# Mutating an antibody against a bacterial endonuclease/exonuclease/phosphatase family protein

A tyrosine on an arginine-rich helix marks this site on the target, a bacterial protein of the endonuclease/exonuclease/phosphatase family. The binder is an antibody Fv, numbered sequentially along each chain. All structures and binding outcomes here are computed, not measured.

Target sequence: MMVVNIHAVNFSLGVDVYSKQLLPIGDQIAHHSGPVIMAGDFNAWSRRRMNALYRFAREMSLRQVRFTDDQRRRAFGRPLDFVFYRGLNVSEASVLVTRASDHNPLLVEFSPGKPDK

Starting antibody: VH: EVQLQESGPSLVKPSQTLSLTCSVTGDSITRGEQSWIRKFPGNKLEYMGYINRVGYTNYHPSLKSRISITRDTSKNQYYLQLNSVTTEDTATYYCARLDYDYWGQGTSVTVSS VL: DIVLTQSPATLSVTPGDSVSLSCRASQSVYDLLHWYQQKSHESPRLLIKYADERLSGIPSRFSGSGSGTDFTLSINSVETEDFGMYFCQQEFDDVYTFGGGTKLEIK

The two are predicted to dock like this:
Amino acid sequence: MMVVNIHAVNFSLGVDVYSKQLLPIGDQIAHHSGPVIMAGDFNAWSRRRMNALYRFAREMSLRQVRFTDDQRRRAFGRPLDFVFYRGLNVSEASVLVTRASDHNPLLVEFSPGKPDK
Amino acid sequence: EVQLQESGPSLVKPSQTLSLTCSVTGDSITRGEQSWIRKFPGNKLEYMGYINRVGYTNYHPSLKSRISITRDTSKNQYYLQLNSVTTEDTATYYCARLDYDYWGQGTSVTVSS
Amino acid sequence: DIVLTQSPATLSVTPGDSVSLSCRASQSVYDLLHWYQQKSHESPRLLIKYADERLSGIPSRFSGSGSGTDFTLSINSVETEDFGMYFCQQEFDDVYTFGGGTKLEIK
């Protein structure tokens, strides 16, 4: 199982810089045949960043964890923190509201999935 | 330059398996995501699912129990299988590369006894 | 499953009229919404991507607007070649969905 922890660039002159930091991660994920979890602060606060992130995740066959009562920290109406996965089943997903950080913790429980081809 | 062409039967009996082929020319099917979409009588579109460039698939939840999308990279073809068809599966079936807005011309399939 | 509701179902107009087609999503899809045209006996054609980005080669009389749950396709001065079906499609979810469509027809 591969686990990827990401803190994406907060500010850049364009989406090209944002997308470029994803390329080496994509190479590692593309060569991995087992389950994958990719999580962190993706700083996807703009349309172009969010589109780039979602396209990247889809190209890597990563699904996004959906949160009920989604209290993730947002900027310009968009969540900043994400959990993506492949080859696993989500059994539990929640956002823990706290005053201890400016980002609420994400809690996700996975169970084994069927092998992908 | 890229062309997609659907092929397969125009008539299938209820409870049988519908099998369609998409033949792709002008680019490799390993360079992108290949999709199946169908249009029902009454002009409703349904996204059925996809196979991505590395061979992973994802399907519409209502079809997941009976759909399969596969490919043969040596023939540059990808395939749709839909098991246990009913008259409600009567539609025009399209293969597509949506990210480039490439579509086949569509193939009409009728499910009838 | 993200439901896209298009209205009206049918829009009868005279060439030269200006029209607006509505698409409403059951939850926010941000700006990850696209507009397609399908004429009789043709495959769908992408007109507008990401709510407001007109594709190269699409006439400037077509424009898109909206974000979140409410989206509009506008056609300024409809031409005879514009009659057909119009669909919205969301790219937010892993499995895409299409709206029910709006038929644009001659009055």

Initially, the light chain faces target R47, Y54 and R55, and both chains reach target R58. Each variant is compared with the reference, the best design up to that point.

## Heavy-chain N52D and Y100G, light-chain F92Y

Heavy-chain N52 grazes target R58, E59 and S61, heavy-chain Y100 makes no lasting contact, and light-chain F92 rests on target Y54. The variant brings a large predicted gain and becomes the reference.

The pose shifts, with heavy-chain D52 settling against target S61 and heavy-chain G100 still unengaged. Light-chain Y92 touches target Y54, Q64 and R66, with a backbone hydrogen bond to Q64. Tyrosine may suit this partly polar patch, though no mutation can be credited individually.

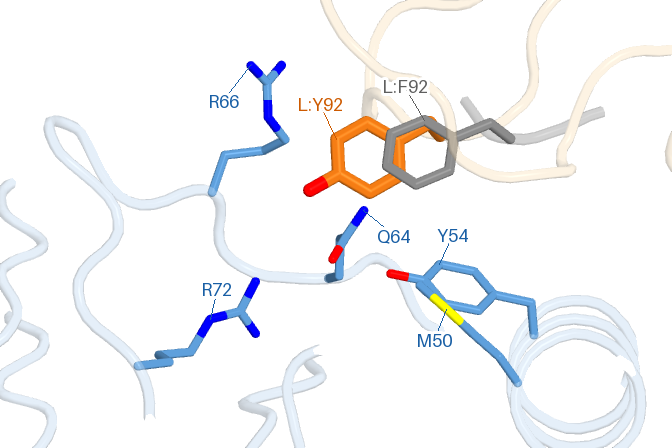
Light-chain F92Y, with the old side chain gray, the new one orange, and target residues including Y54, Q64 and R66 blue. Only one of the repeated predictions is pictured each time, with dashes for its possible hydrogen bonds; a bond that most other predictions lack is treated as absent in the text.

## Light-chain Y50S, D52Q and Y92H

In the light chain, Y50 meets target R47, N51 and R55, D52 forms a salt bridge with target R47, and Y92 covers target Y54, Q64 and R66. Predicted affinity decreases sharply, so the reference stands.

The model cannot place this variant reliably. Losing two large rings and a complementary charge may remove too much support.

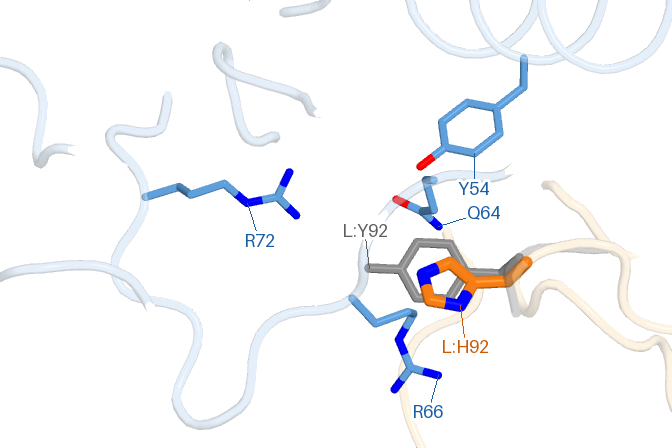
Light-chain Y92H, overlaid on the reference pose, near target Y54, Q64 and R66.

## Heavy-chain Y56D and T57L, light-chain L32I

Heavy-chain Y56 lies across target loops at G34, P35, G87 and G113 to P115. Heavy-chain T57 brushes target K114, and light-chain L32 touches target Y54. The variant ranks about the same and is not kept.

Heavy-chain D56 pairs with target K114, heavy-chain L57 makes a backbone hydrogen bond to target R63, and light-chain I32 still meets Y54. New polar contacts may offset the lost ring packing.

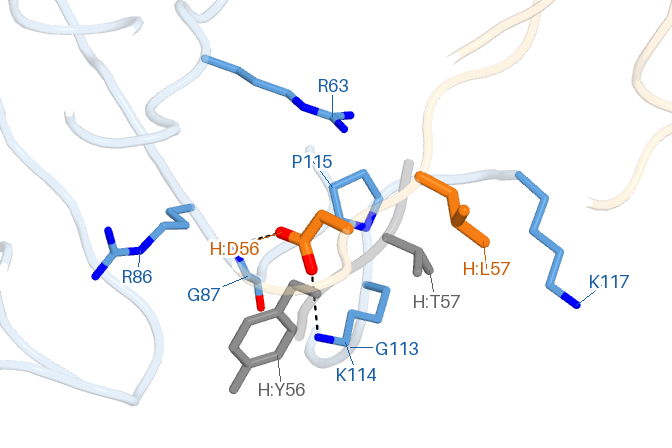
Heavy-chain Y56D and T57L with target R63, G87, K114 and P115.

## Light-chain L32Y and D52N

Light-chain L32 sits against target Y54, while light-chain D52 pairs with target R47. These mutations are predicted to be very damaging and are dropped.

The new tyrosine contacts target M50 and Y54, and the asparagine hydrogen-bonds to R47, but the heavy chain loses contacts at target S33 to P35. Extra bulk may disturb the fit, or the lost salt bridge may be costly.

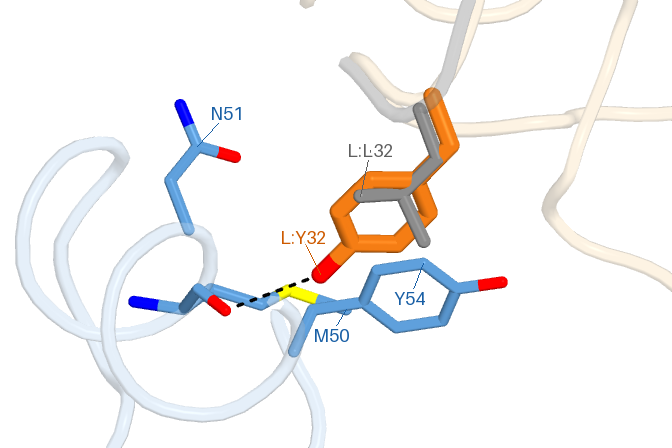
Light-chain L32Y beside target M50, N51 and Y54.

## Heavy-chain Y50F, light-chain A51I and Y92D

Heavy-chain Y50 leans on target R63, light-chain A51 skims target R47, and light-chain Y92 spans target Y54, Q64 and R66. By the model, this variant is far less likely to bind, and the reference stays.

No dependable pose emerges. Aspartate might seem suited to R66, but probably cannot replace a ring against Y54; the other mutations may also contribute.

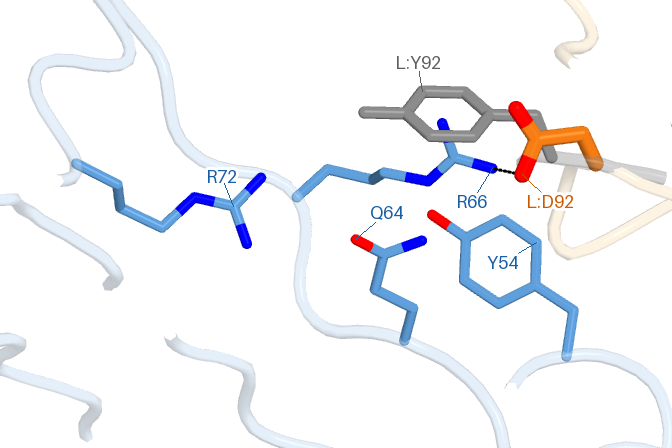
Light-chain Y92D with target Y54, Q64 and R66.

## Light-chain D94T and Y96V

Light-chain D94 touches target R63 and hydrogen-bonds to target Y85, while light-chain Y96 hydrogen-bonds to target R58 and R63. The pair is predicted to be tolerated, with no clear gain, and is not adopted.

Threonine retains the R63 contact, whereas valine hardly reaches R58. The original side chains appear dispensable in this background.

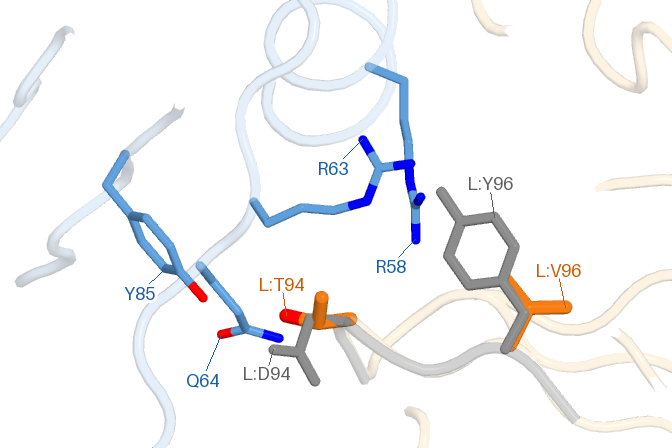
Light-chain D94T and Y96V near target R58, R63 and Y85.

## Light-chain Y30T and Y50F

Light-chain Y30 nestles against target M50, R78 and P79 and hydrogen-bonds to R74. Light-chain Y50 contacts target R47, N51 and R55. A large predicted loss leaves the reference unchanged.

In a shifted pose, phenylalanine lies on target N51, Y54 and R55, but threonine only grazes Y54. Vacating the patch around P79 is a plausible cause, as is losing the light-chain Y50 hydroxyl.

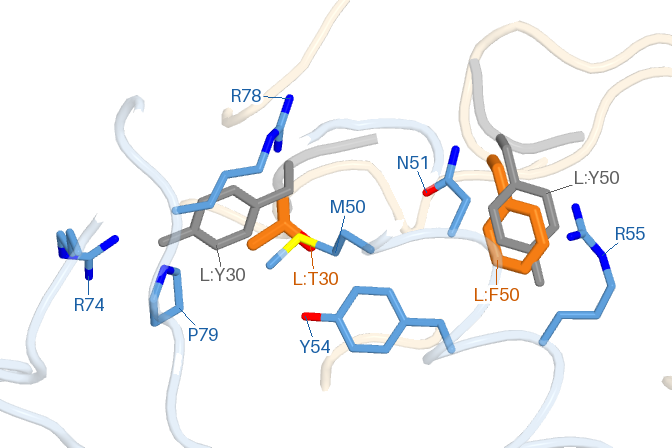
Light-chain Y50F and Y30T with target M50, N51, R55 and P79.

## Heavy-chain Y56N, light-chain L32Y

Heavy-chain Y56 covers the target loops around G87 and K114, and light-chain L32 adjoins target Y54. The variant ranks far worse and is set aside.

Its placement is uncertain. Since a small residue at heavy-chain position 56 is tolerated in an earlier variant, suspicion falls more on light-chain L32Y.

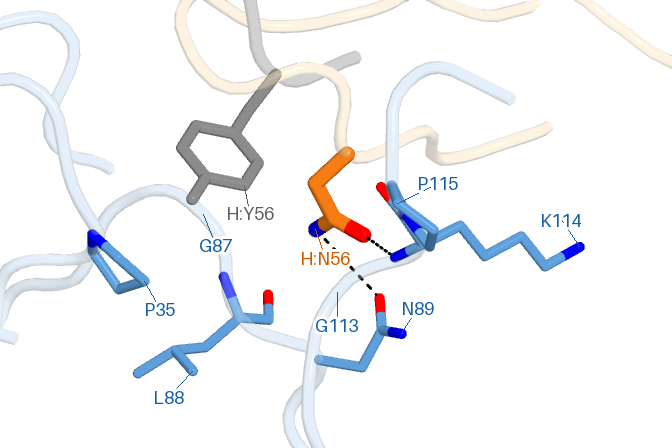
Heavy-chain Y56N among target P35, G87, K114 and P115.

## Heavy-chain Y56W, light-chain D31S

Heavy-chain Y56 rests on those same loops, while light-chain D31 forms salt bridges with target R47 and R78. Predicted affinity increases, and both mutations enter the reference.

Tryptophan lies on target G87, G113 and K114, where glycines may let a broad ring approach the backbone. Serine gives up both salt bridges but still touches R47 and hydrogen-bonds to target N51. Either mutation could explain the gain.

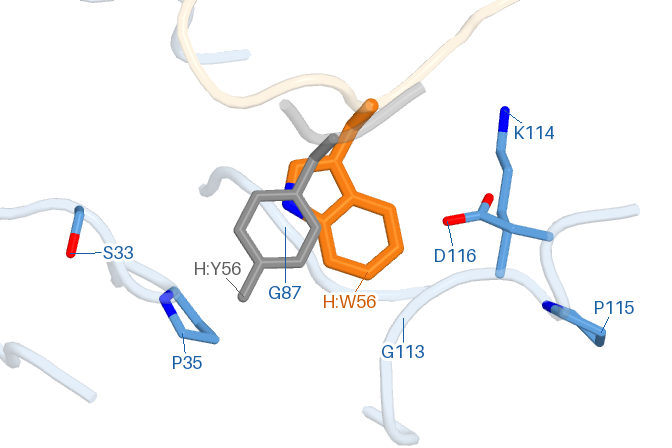
Heavy-chain Y56W with target G87, G113 and K114.

## Heavy-chain E33S, light-chain E91D

Heavy-chain E33 now only skims target S61, and light-chain E91 forms a salt bridge with target R58. The combination is predicted to be advantageous and is carried forward.

Serine remains marginal, while aspartate makes a backbone hydrogen bond to R58 in place of the salt bridge. Light-chain Y96 also gains a hydrogen bond to that arginine. Shorter side chains may accommodate it better, but the contacts offer no clear explanation.

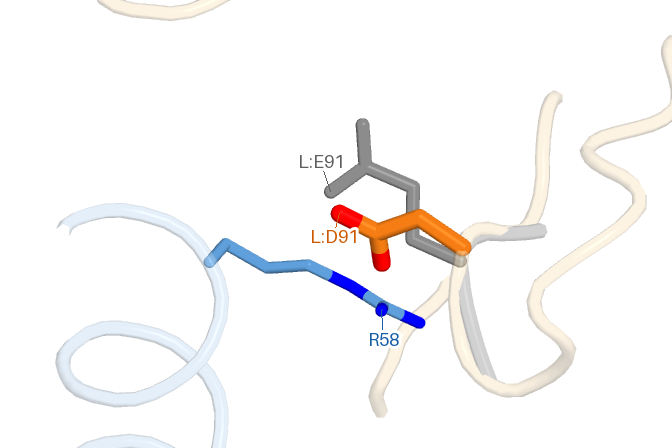
Light-chain E91D beside target R58.

## Light-chain L32Y and Y92S

Light-chain L32 and Y92 both touch target Y54, and Y92 also engages target R58, Q64 and R66. The predicted loss is large, and neither mutation is retained.

The model finds no convincing arrangement. Adding a ring at one position apparently cannot compensate for removing it at the other.

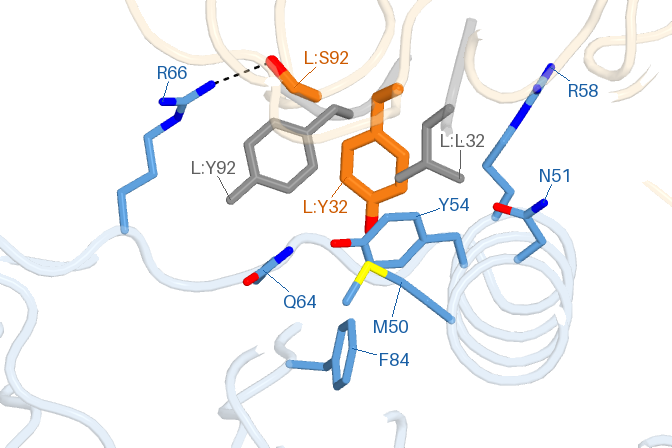
Light-chain Y92S and L32Y around target Y54, Q64 and R66.

## Heavy-chain R53K and V54D

Heavy-chain R53 hydrogen-bonds to the target's E59 backbone and engages S61, while heavy-chain V54 touches target R86. The variant ranks worse, so the reference holds.

Aspartate gains a salt bridge with R86, but lysine leaves E59 and S61 and approaches that same arginine. Repulsion and lost hydrogen bonds may outweigh the new pairing.

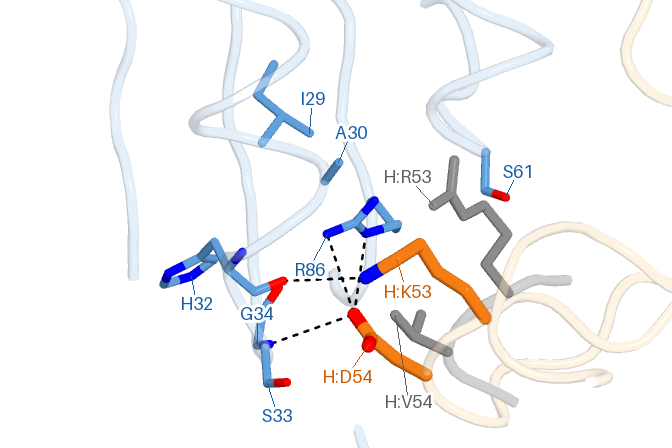
Heavy-chain R53K and V54D with target H32, G34, S61 and R86.

## Light-chain S31N and Y50H

Light-chain S31 hydrogen-bonds to target N51. Light-chain Y50 covers target N51 and R55 and makes a backbone hydrogen bond to R47. Binding becomes much less likely, by the model, and the variant is discarded.

Asparagine bonds to target R78 instead, while histidine stays on N51 and R55 without the R47 bond. A smaller, more polar ring may suit this helix less, though the contacts hardly explain so large a drop.

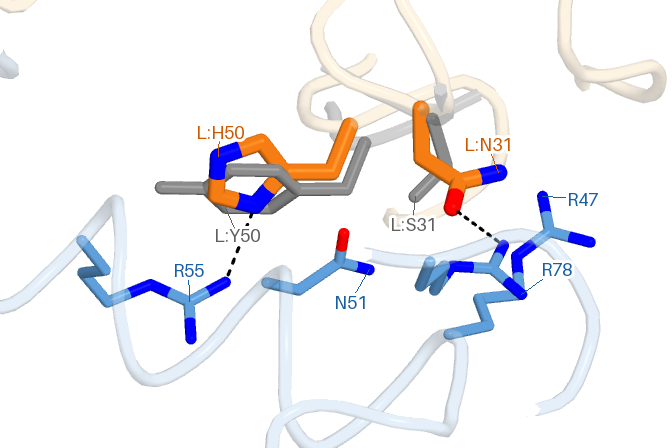
Light-chain Y50H and S31N near target R47, N51, R55 and R78.

## Heavy-chain R53I, light-chain D94E

Heavy-chain R53 contacts target E59 and S61, and light-chain D94 now pairs with target R58 and touches R63. Predicted affinity decreases, leaving the reference in place.

Isoleucine meets target M60, S61 and R86 but loses the E59 hydrogen bond. Glutamate loses the R58 salt bridge despite keeping its charge, suggesting that side-chain length matters.

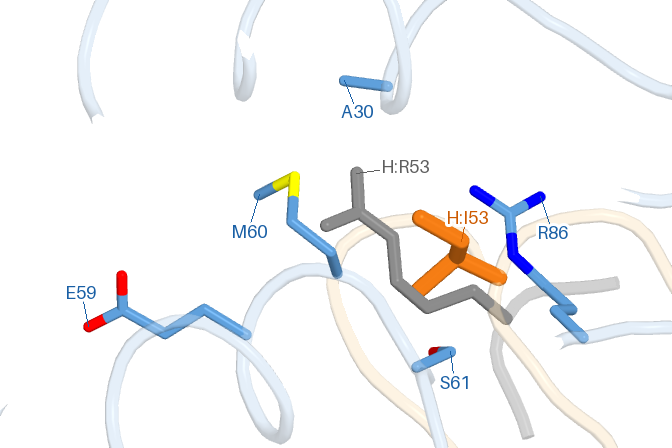
Heavy-chain R53I with target E59, M60, S61 and R86.

## Light-chain Q27S, Y30F and D91T

Light-chain Q27, Y30 and D91 hydrogen-bond to target R66, R74 and R58 respectively, the last through the backbone. The set is predicted to be damaging and is not kept.

All three bonds disappear, although phenylalanine preserves the packing around target P79 and threonine touches R58. Packing alone seems not to replace them.

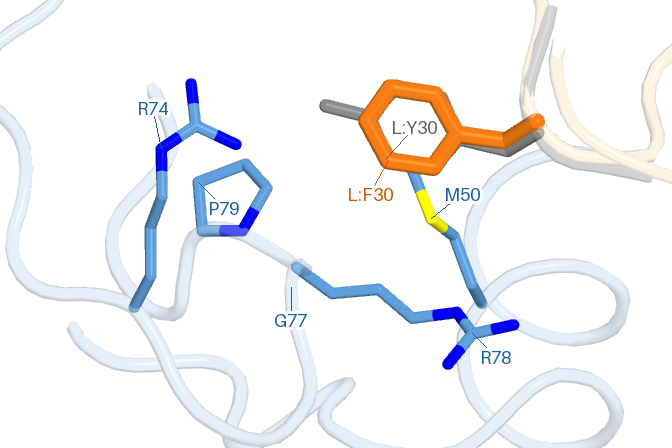
Light-chain Y30F beside target M50, R74, R78 and P79.

## Light-chain Y30L and Y50S

Light-chain Y30 contacts target M50, R74, R78 and P79, and light-chain Y50 meets target R47, N51 and R55. This variant ranks far worse and is rejected.

No trustworthy pose results. Leucine and serine probably cannot supply the flat surfaces of two tyrosines.

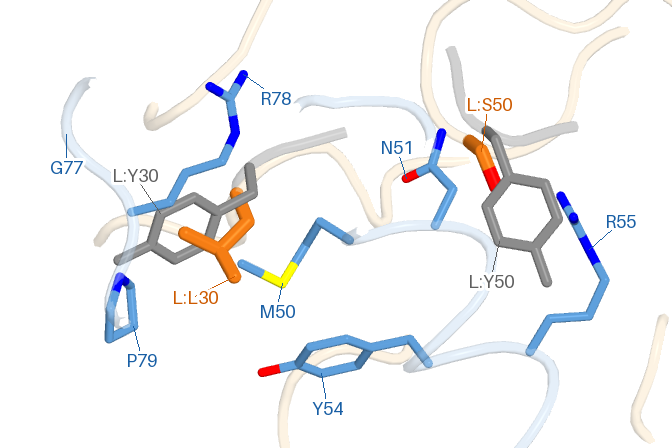
Light-chain Y30L and Y50S with target M50, N51, R55 and P79.

## The resulting antibody

The best design combines heavy-chain E33S, N52D, Y56W and Y100G with light-chain D31S, E91D and F92Y. It ranks far better than the start, and its interface is predicted with confidence.

Final antibody: VH: EVQLQESGPSLVKPSQTLSLTCSVTGDSITRGSQSWIRKFPGNKLEYMGYIDRVGWTNYHPSLKSRISITRDTSKNQYYLQLNSVTTEDTATYYCARLDGDYWGQGTSVTVSS VL: DIVLTQSPATLSVTPGDSVSLSCRASQSVYSLLHWYQQKSHESPRLLIKYADERLSGIPSRFSGSGSGTDFTLSINSVETEDFGMYFCQQDYDDVYTFGGGTKLEIK

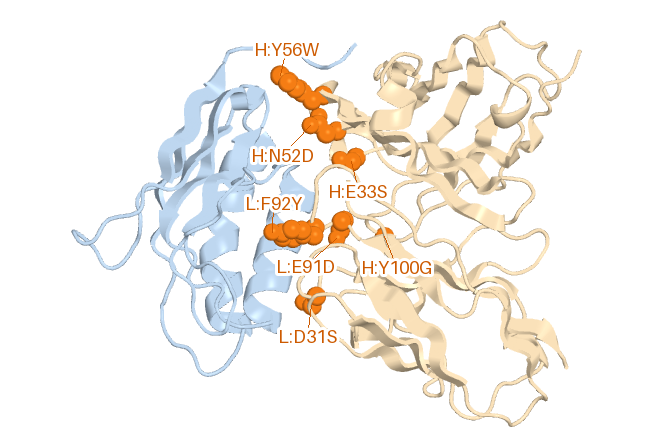
The final complex, with the target pale blue, the antibody pale orange and mutated side chains as orange spheres.

## What this target wants

The predictions favor three light-chain tyrosines: Y30 against target M50, R78 and P79, Y50 against target N51 and R55, and Y92 against target Y54, Q64 and R66. Every variant replacing one ranks worse, although mutations always come in groups, so individual roles are inferred.

Around these rings, the model favors an aliphatic residue at light-chain position 32 and acids at light-chain 52, 53 and 93 facing target arginines. In the heavy chain, it favors W56 on the glycine-containing target loops and R53 reaching the target's E59 backbone.

The predictions argue against shrinking the three tyrosines or placing another at light-chain position 32. They also caution against simply maximizing salt bridges on this arginine-rich surface, since variants that give some up can still rank better.